The binder in this study, a nanobody, covers a stretch of β-strands and their adjoining loops on a DUF736 domain-containing protein from Alphaproteobacteria. The strands present hydrophobic side chains alongside arginines and glutamates, while the loops offer polar side chains and a glycine-rich turn. All structures and outcomes described here are computational predictions, and none comes from an experiment.

Target sequence: MNIGTIQSNAQGHLSGSLATVMVAMTFALREVESRNEKAPRFEILTRNTGGAFVQIGALWEKASLESGECYLQGRIDDPSLTRPLPITAFKQNDGSYNVVWSRPRARQRVDAFAPAGQA

Starting nanobody, numbered sequentially along the chain like the target: EVQLVESGGGVVQPGGSLRLSCAASGFTIRVAVLYWYRQAAGIERELIASILGSEFIWYVDSVKGRFTISRDNSENTMYLQMNSLRAEDTGLYYCAAERTSRSGLEPEFYWGQGTLVTVSS

In silico complex, binder last:
Amino acid sequence: MNIGTIQSNAQGHLSGSLATVMVAMTFALREVESRNEKAPRFEILTRNTGGAFVQIGALWEKASLESGECYLQGRIDDPSLTRPLPITAFKQNDGSYNVVWSRPRARQRVDAFAPAGQA
Amino acid sequence: EVQLVESGGGVVQPGGSLRLSCAASGFTIRVAVLYWYRQAAGIERELIASILGSEFIWYVDSVKGRFTISRDNSENTMYLQMNSLRAEDTGLYYCAAERTSRSGLEPEFYWGQGTLVTVSS
Repeated sequence: MNIGTIQSNAQGHLSGSLATVMVAMTFALREVESRNEKAPRFEILTRNTGGAFVQIGALWEKASLESGECYLQGRIDDPSLTRPLPITAFKQNDGSYNVVWSRPRARQRVDAFAPAGQA
Repeated sequence: EVQLVESGGGVVQPGGSLRLSCAASGFTIRVAVLYWYRQAAGIERELIASILGSEFIWYVDSVKGRFTISRDNSENTMYLQMNSLRAEDTGLYYCAAERTSRSGLEPEFYWGQGTLVTVSS
């Protein structure tokens, strides 16, 4: 499901927003300039109530195996969240990104606590 | 080597103006979060303004409308324009920067040495 957007300003800085039932926020992307191949492409920053920036996540650049198109993947996490929020950002025709979330597919569990007739 | 060097402090009368500069070397400010702090005698160092990119700017309430943070990426320098100065603005002003480390995995935080601003008649 689409939960936000990322867009570029005239100076090329990337920023965006997320909107879920529990989260309404804006964020900035800080470019990571590193030769470490494990480093993310961007860090996700938001400003706390005291005016300081806090890192709430990171995005890695990926390429689709099928199309070769680049996209961004990562997650948002913070002590105020119950669990990390995984996100994927797909580039749109206008150069913006759609930020999407999908419920993680649970592997099939065959434990004794599952009620009869549930998948 | 990373350095931040503040300049532009001095003595000014109430109601006056000063422009502080923070010149960075050893890194580009384009990808950094930049801050101005001040410290008056007997008080904890206070964050008064922050900037990331061109759109994410914040001021503490006591300076809003009087101070303007800005940056010039081509000069690798951050500024603080201080107008309508008051006696309570007297203190040591520091710039600071936060950037991702060379490993790309953790942030590094850097401080300038400070520049003194005295507002007195």

At the start, binder Val33, Leu52 and Phe56 gather around target Phe53, and binder Trp58 lies against target Arg47, Gly50 and Gly51. CDR1 also reaches target Glu31 and Glu33, while CDR3 meets target Arg30, Glu43 and the loop between them. Each trial mutates the best design so far, called the incumbent, and is compared with it.

## Trial 1: Ser54Thr

Ser54Thr, in CDR2, leaves computed binding about level. Serine hydrogen-bonds to target Asn9 and Gln11. Threonine keeps the bond to Asn9 and simply rests against Gln11, apparently an even exchange. The incumbent keeps Ser54.

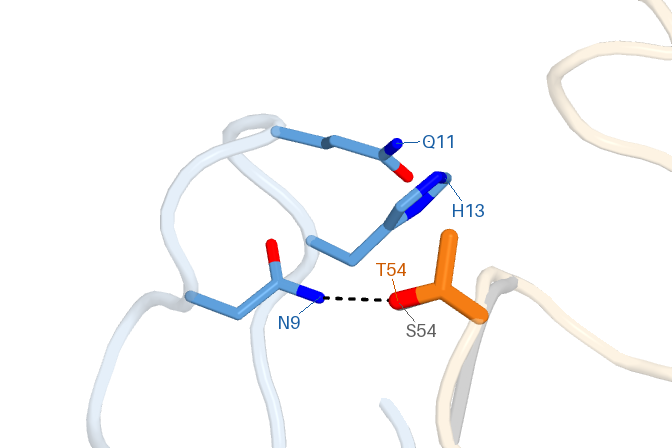
Ser54Thr, with the old side chain in gray, the new one in orange, and target Asn9, Gln11 and His13 in blue. The close-ups each come from a single predicted structure, whose polar contacts are dashed; the text goes by what most predictions agree on, which may be fewer bonds.

## Trial 2: Trp58His

Trp58His, in CDR2, is predicted to diminish binding. The smaller ring still meets target Arg47 and Gly51 but no longer covers Gly50. Nearby, binder Tyr35 loses its hold on target Ala52 and the Phe53 backbone, and binder Leu47 parts from target Gly51. The broad indole may therefore help seat its neighbors on this turn. Trp58 stays.

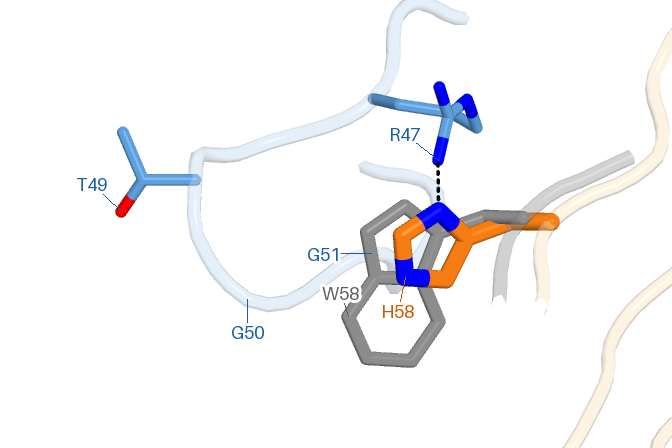
Trp58His beside target Arg47, Thr49, Gly50 and Gly51.

## Trial 3: Ser103Asp

With Ser103Asp, in CDR3, computed binding goes up. The serine's backbone hydrogen-bonds to target Ser34 and Asn36. Aspartate instead pairs backbone to backbone with target Glu33, and both touches and hydrogen-bonds to Ser34.

Binder Thr100 also gains contact with target Arg30, Glu33 and the Glu31 backbone. This suggests that CDR3 settles into a better position, outweighing losses such as the salt bridge from binder Arg30 to target Glu33. Asp103 is carried forward.

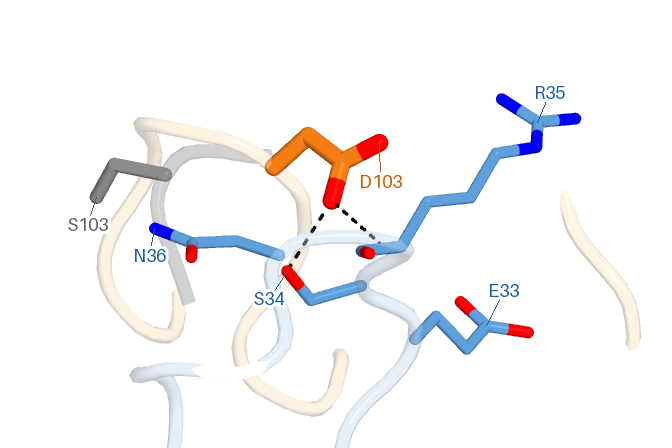
Ser103Asp with target Glu33, Ser34, Arg35 and Asn36.

## Trial 4: Thr100Val

Thr100Val, in CDR3, scores far below the incumbent. Threonine hydrogen-bonds to target Glu43 and the Glu31 backbone, whereas the variant has no reliably predicted position on the target. Valine is nearly the same shape, with a methyl in place of the hydroxyl, so lost hydrogen bonding is the likely cause. Thr100 stays.

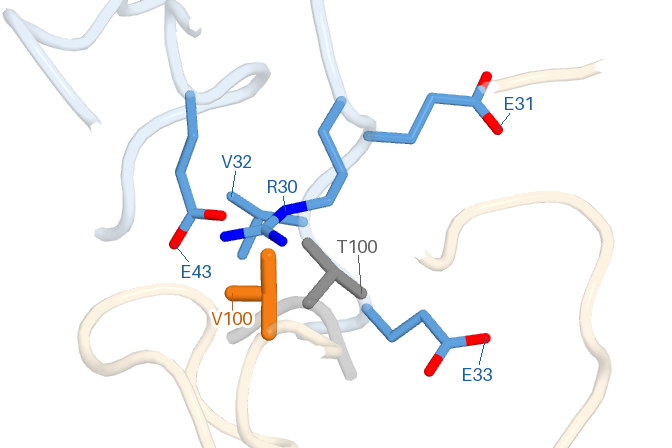
Thr100Val, overlaid on the earlier design's pose, with target Arg30, Glu31, Glu33 and Glu43.

## Trial 5: Tyr35Ala/Leu52Phe/Pro107Asp

Tyr35Ala/Leu52Phe/Pro107Asp underperforms by a wide margin in silico. In the incumbent, Tyr35 touches target Ala52 and bonds to the Phe53 backbone, Leu52 sits against target Ala28, Leu45 and Phe53, and Pro107 only grazes the surface. The variant's placement is too uncertain to read contacts from. Losing the tyrosine is a plausible cost, but this trial cannot separate the three mutations, and the set is discarded.

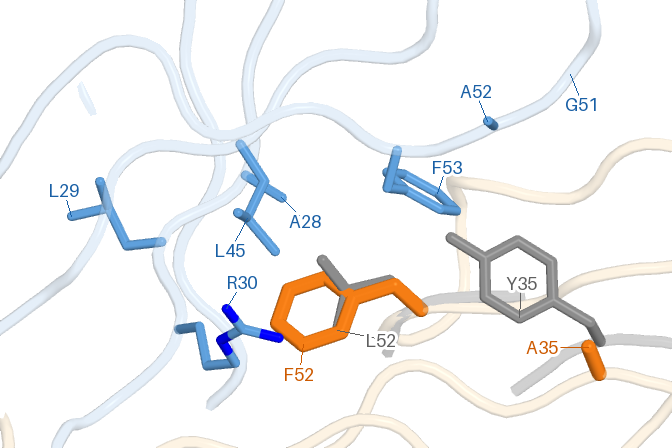
Leu52Phe and Tyr35Ala near target Ala28, Leu45, Ala52 and Phe53.

## Trial 6: Thr100Phe

Computed binding goes down sharply with Thr100Phe. No dependable complex emerges, so the explanation rests on chemistry. Phenylalanine cannot replace the threonine hydroxyl, and it brings a large nonpolar ring among target Arg30, Glu33 and Glu43. Since the compact valine also fares badly, bulk is unlikely to be the whole problem. The incumbent stands.

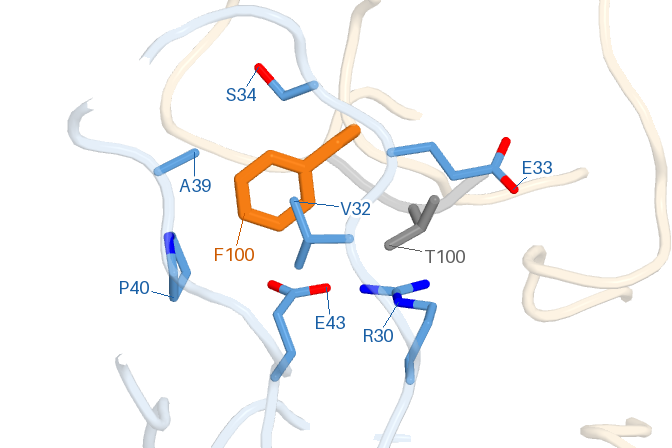
Thr100Phe with target Arg30, Val32, Glu33, Pro40 and Glu43.

## Trial 7: Ser50Arg/Ser54Asp/Thr100Ile

Ser50Arg/Ser54Asp/Thr100Ile is predicted to diminish binding greatly. Each original residue is a small hydrogen-bond partner: Ser50 for the target Gly51 backbone, Ser54 for target Asn9 and Gln11, and Thr100 for target Glu31 and Glu43. The variant cannot be placed with confidence. Another nonpolar residue at position 100 could suffice to explain this, though the new charges may contribute. None of the mutations is kept.

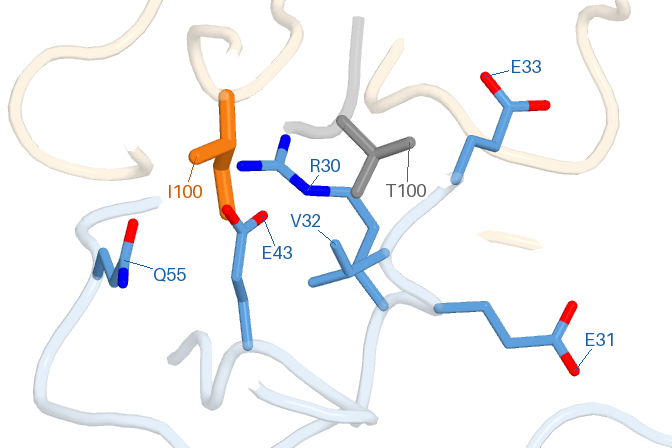
Thr100Ile, overlaid on the earlier design's pose, with target Arg30, Glu31, Glu43 and Gln55.

## Trial 8: Leu52Phe

Leu52Phe, now alone, outperforms the incumbent in silico. Both side chains at this CDR2 position touch target Ala28 and Phe53, but the ring gives up target Leu45 and extends to Leu29 and Arg30. A broad aromatic face probably covers this strand more fully than leucine does. Phe52 is carried forward, and the contrast with trial 5 shows how accompanying mutations can hide a useful one.

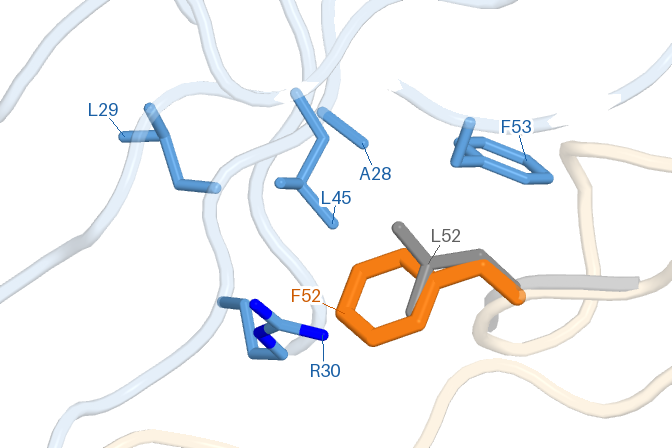
Leu52Phe among target Ala28, Leu29, Arg30, Leu45 and Phe53.

## Trial 9: Val31Asn

Val31Asn, in CDR1, is predicted to boost binding. Valine merely leans on target Glu33, while asparagine hydrogen-bonds to it and also touches target Glu31. An amide can donate hydrogen bonds to a carboxylate, which probably suits this acidic patch better than a hydrocarbon does. Asn31 joins the incumbent.

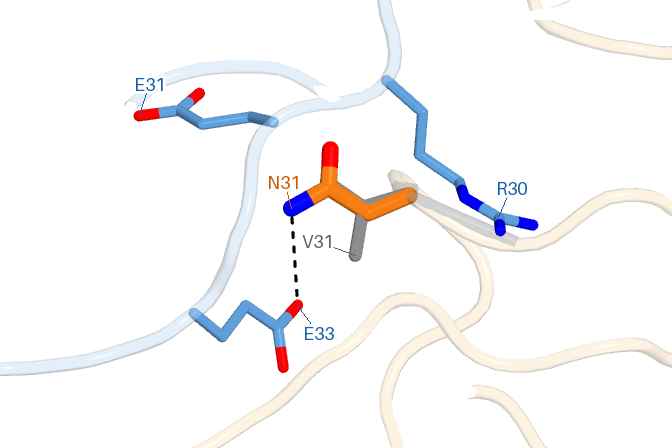
Val31Asn beside target Arg30, Glu31 and Glu33.

## Trial 10: Trp58Glu

With Trp58Glu, computed binding goes down steeply. Glutamate forms a salt bridge with target Arg47 but leaves Gly50 and Gly51 uncovered, and the backbone of binder Glu98 loses its bond to target Arg30. Glycines expose flat backbone on which an indole can lie, and the charge pair seems a poor substitute for that fit. Trp58 is retained.

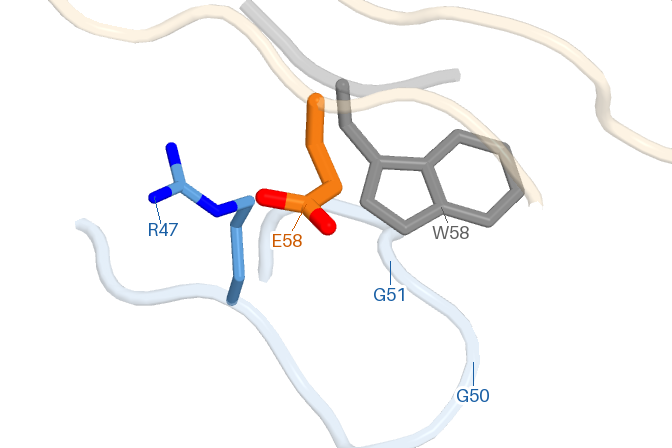
Trp58Glu with target Arg47, Gly50 and Gly51.

## Trial 11: Leu105Phe

Leu105Phe, in CDR3, scores about even with the incumbent. Neither side chain makes lasting contact with the target in this design, so the larger ring appears to have nothing to engage. Leu105 stays.

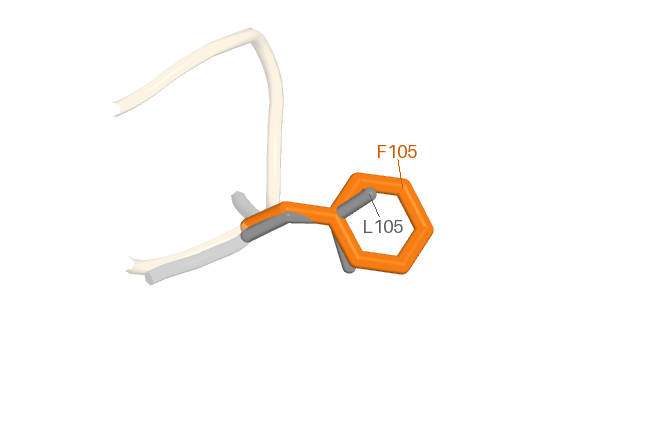
Leu105Phe, with no target residue close enough to be drawn.

## Trial 12: Ser54Pro/Arg99Trp/Thr100Ile

Ser54Pro/Arg99Trp/Thr100Ile scores far below the incumbent. Proline rests on target Gln11 and His13 without serine's bonds to Asn9 and Gln11. Isoleucine touches target Glu43 but bonds to neither it nor the Glu31 backbone. Position 99 only brushes target Arg30 with either side chain.

Elsewhere in CDR3, Glu98 loses its salt bridge to target Arg30, Ser101 leaves target Val32 and Glu33, and Arg102 approaches the like charge of target Arg35. The pattern fits a role for Thr100 in holding the loop, although no mutation is isolated here. The incumbent is unchanged.

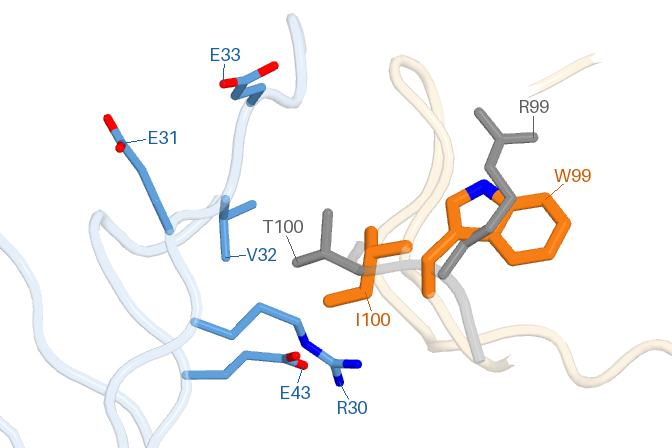
Thr100Ile and Arg99Trp with target Arg30, Glu31, Val32, Glu33 and Glu43.

## Trial 13: Gly53Glu/Phe56Leu/Asp103Tyr

Gly53Glu/Phe56Leu/Asp103Tyr heavily underperforms in silico. In the incumbent, Gly53 lies just within reach of target His13, Phe56 covers target Ser15, Phe27, Ala28 and Phe53, and Asp103 bonds along the target loop from Glu33 to Arg35. The variant yields no trustworthy arrangement. Crowding at the glycine, reduced aromatic coverage and lost loop bonds are all possible causes, and all three mutations are dropped.

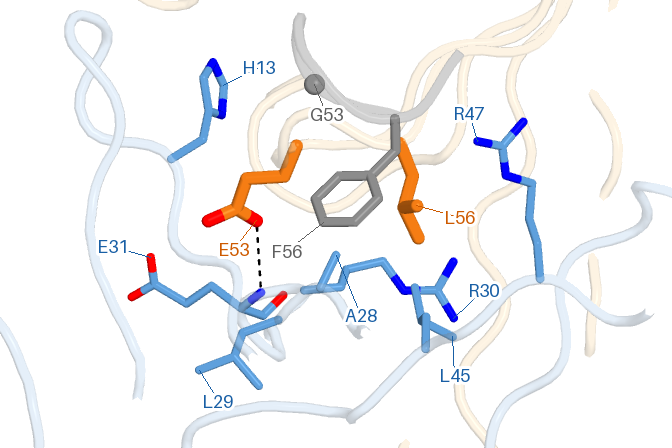
Phe56Leu and Gly53Glu near target His13, Ala28, Arg30, Leu45 and Arg47.

## Trial 14: Tyr35Ile

Tyr35Ile, in CDR1, is predicted to diminish binding. Tyrosine lies against target Ala52 and Phe53 and hydrogen-bonds to the Phe53 backbone. Isoleucine, shorter and without a hydroxyl, maintains no contact with the target. The position seems to need tyrosine's reach and polar tip, which would also fit the alanine variant in trial 5. Tyr35 stays.

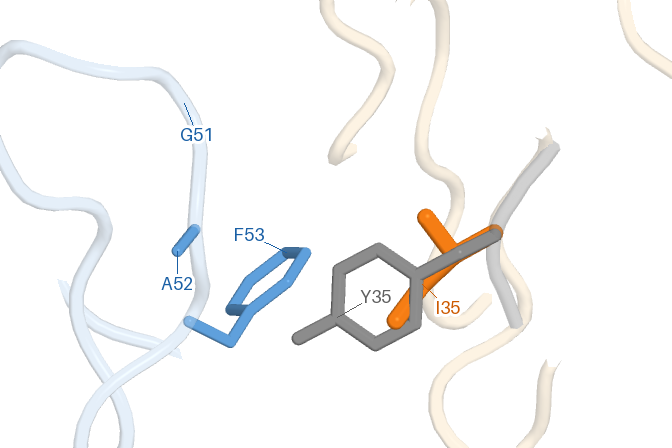
Tyr35Ile beside target Gly51, Ala52 and Phe53.

## Trial 15: Arg30Asn

Arg30Asn, in the binder's CDR1, leaves computed binding essentially unchanged. Although this arginine forms salt bridges in the starting design, in the incumbent it only skims target His13. Asparagine finds no stable partner, so little seems to be lost or gained. Binder Arg30 remains.

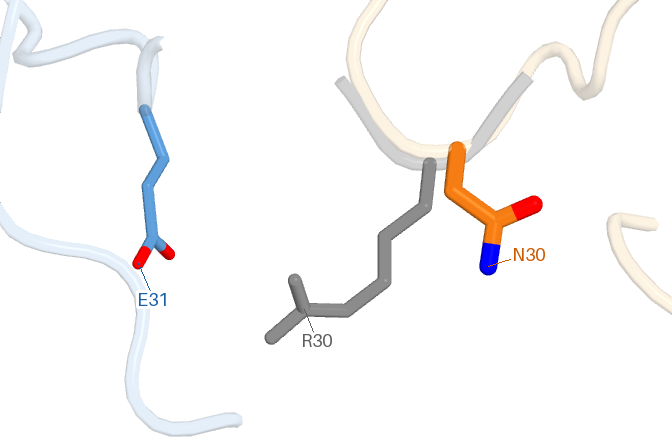
Binder Arg30Asn with target Glu31.

## Trial 16: Phe56Trp/Glu98Asp/Pro107Glu

Phe56Trp/Glu98Asp/Pro107Glu scores above the incumbent. Tryptophan keeps the contacts with target Phe27, Ala28 and Phe53, extends to Thr26 and Arg47, and hydrogen-bonds to Ser15, as a phenyl ring cannot. The shorter Asp98 retains a backbone bond to target Arg30 but loses the salt bridge. Glu107 settles against target Gln55, which proline hardly reaches.

Elsewhere, binder Arg30 regains its salt bridge with target Glu33 and binder Phe52 picks up target Leu45, while binder Thr100 gives up its bond to the target Glu31 backbone. The indole is an appealing explanation, but the gain can be credited only to the set. All three mutations are carried forward.

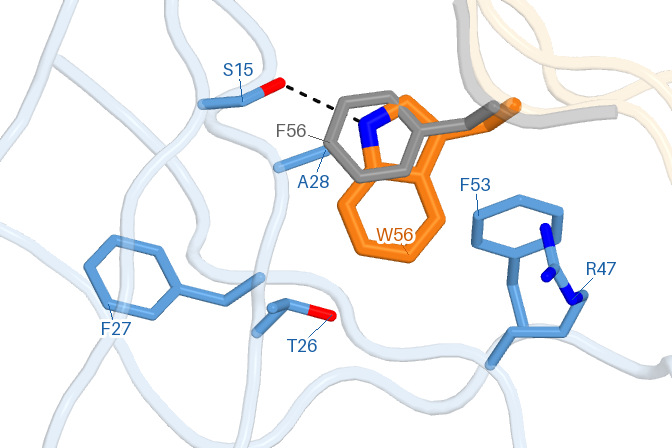
Phe56Trp among target Ser15, Thr26, Phe27, Ala28, Arg47 and Phe53.

## Trial 17: Arg30Lys/Ser50Ile/Phe52Arg

Computed binding goes far down with Arg30Lys/Ser50Ile/Phe52Arg. The modelled complex is too uncertain to show new contacts. Lysine preserves the charge that pairs with target Glu33, but isoleucine lacks serine's hydroxyl for bonding to the target Gly51 backbone. Arginine at position 52 brings a charge to the nonpolar patch of target Ala28, Leu45 and Phe53. The last two changes look more disruptive, though neither is tested alone. The incumbent stands.

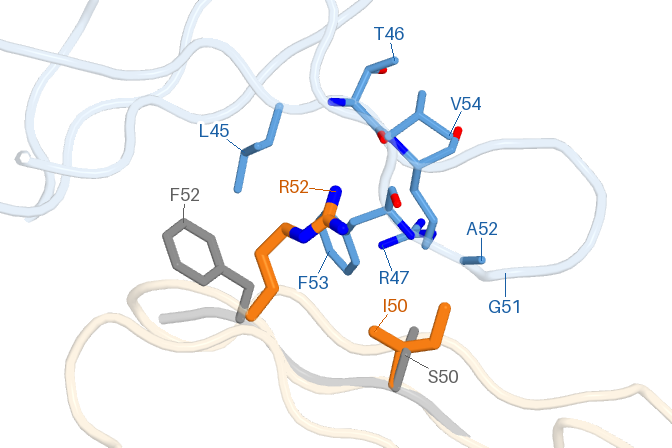
Phe52Arg and Ser50Ile, overlaid on the earlier design's pose, with target Leu45, Arg47, Gly51 and Phe53.

## Trial 18: Trp58Gln

Trp58Gln is predicted to diminish binding severely. Glutamine touches and hydrogen-bonds to target Arg47 but abandons Gly50 and Gly51. Binder Trp56 loses its bond to target Ser15 and binder Thr100 its bond to target Glu43, and new backbone bonds from CDR3 apparently fail to compensate. Histidine, which still reaches Gly51, costs less than glutamine or glutamate, suggesting that coverage of the turn is what matters. Trp58 is kept.

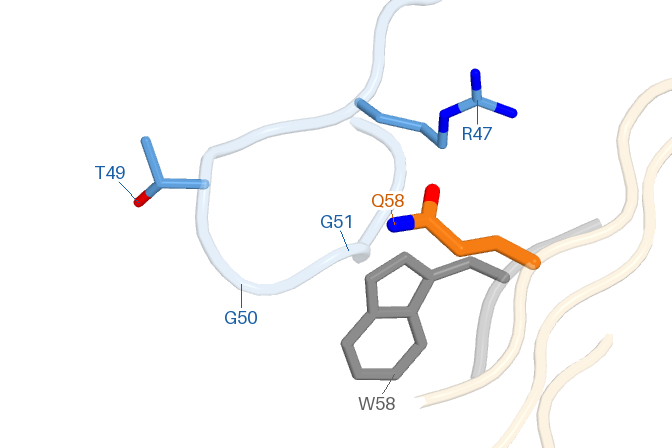
Trp58Gln with target Arg47, Thr49, Gly50 and Gly51.

## The resulting design

The best design is the one from trial 16, carrying Val31Asn/Leu52Phe/Phe56Trp/Glu98Asp/Ser103Asp/Pro107Glu. It scores far above the starting nanobody, and its interface is predicted with confidence.

Final sequence: EVQLVESGGGVVQPGGSLRLSCAASGFTIRNAVLYWYRQAAGIERELIASIFGSEWIWYVDSVKGRFTISRDNSENTMYLQMNSLRAEDTGLYYCAADRTSRDGLEEEFYWGQGTLVTVSS

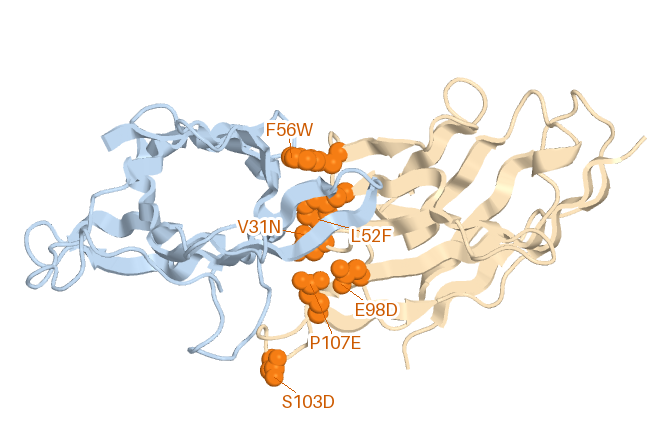
The whole final complex, with the target in pale blue, the binder in pale orange, and side chains that differ from the start as orange spheres.

## What this target wants from a binder

The predictions favor broad aromatic side chains around target Phe53 and the glycine turn. Binder Phe52 covers the strands, Tyr35 reaches the target Phe53 backbone, and Trp58 spans target Arg47, Gly50 and Gly51. Binder Trp56 extends this surface, although its support comes only in combination with Asp98 and Glu107.

Around the target's acidic patch and the adjoining loop, the predictions favor compact hydrogen-bonding side chains. Binder Asn31 pairs with target Glu33, Thr100 with target Arg30 and Glu43, and Asp103 with the loop around target Ser34. Binder Ser50 bonds to the glycine turn, but its importance is never tested alone. Thr54, Phe105 and Asn30 in the binder each make little computed difference where they are tried.

The predictions argue against a nonpolar residue at binder position 100, a shorter side chain at 35, and trading the indole at 58 for a smaller polar group, even one that forms a salt bridge. Charge at 50 or 52 is also suspect, on the weaker evidence of combined mutations. Overall, the favored binder lays large rings over the target's nonpolar strands and glycine turn, and offers small polar groups to its acidic edge.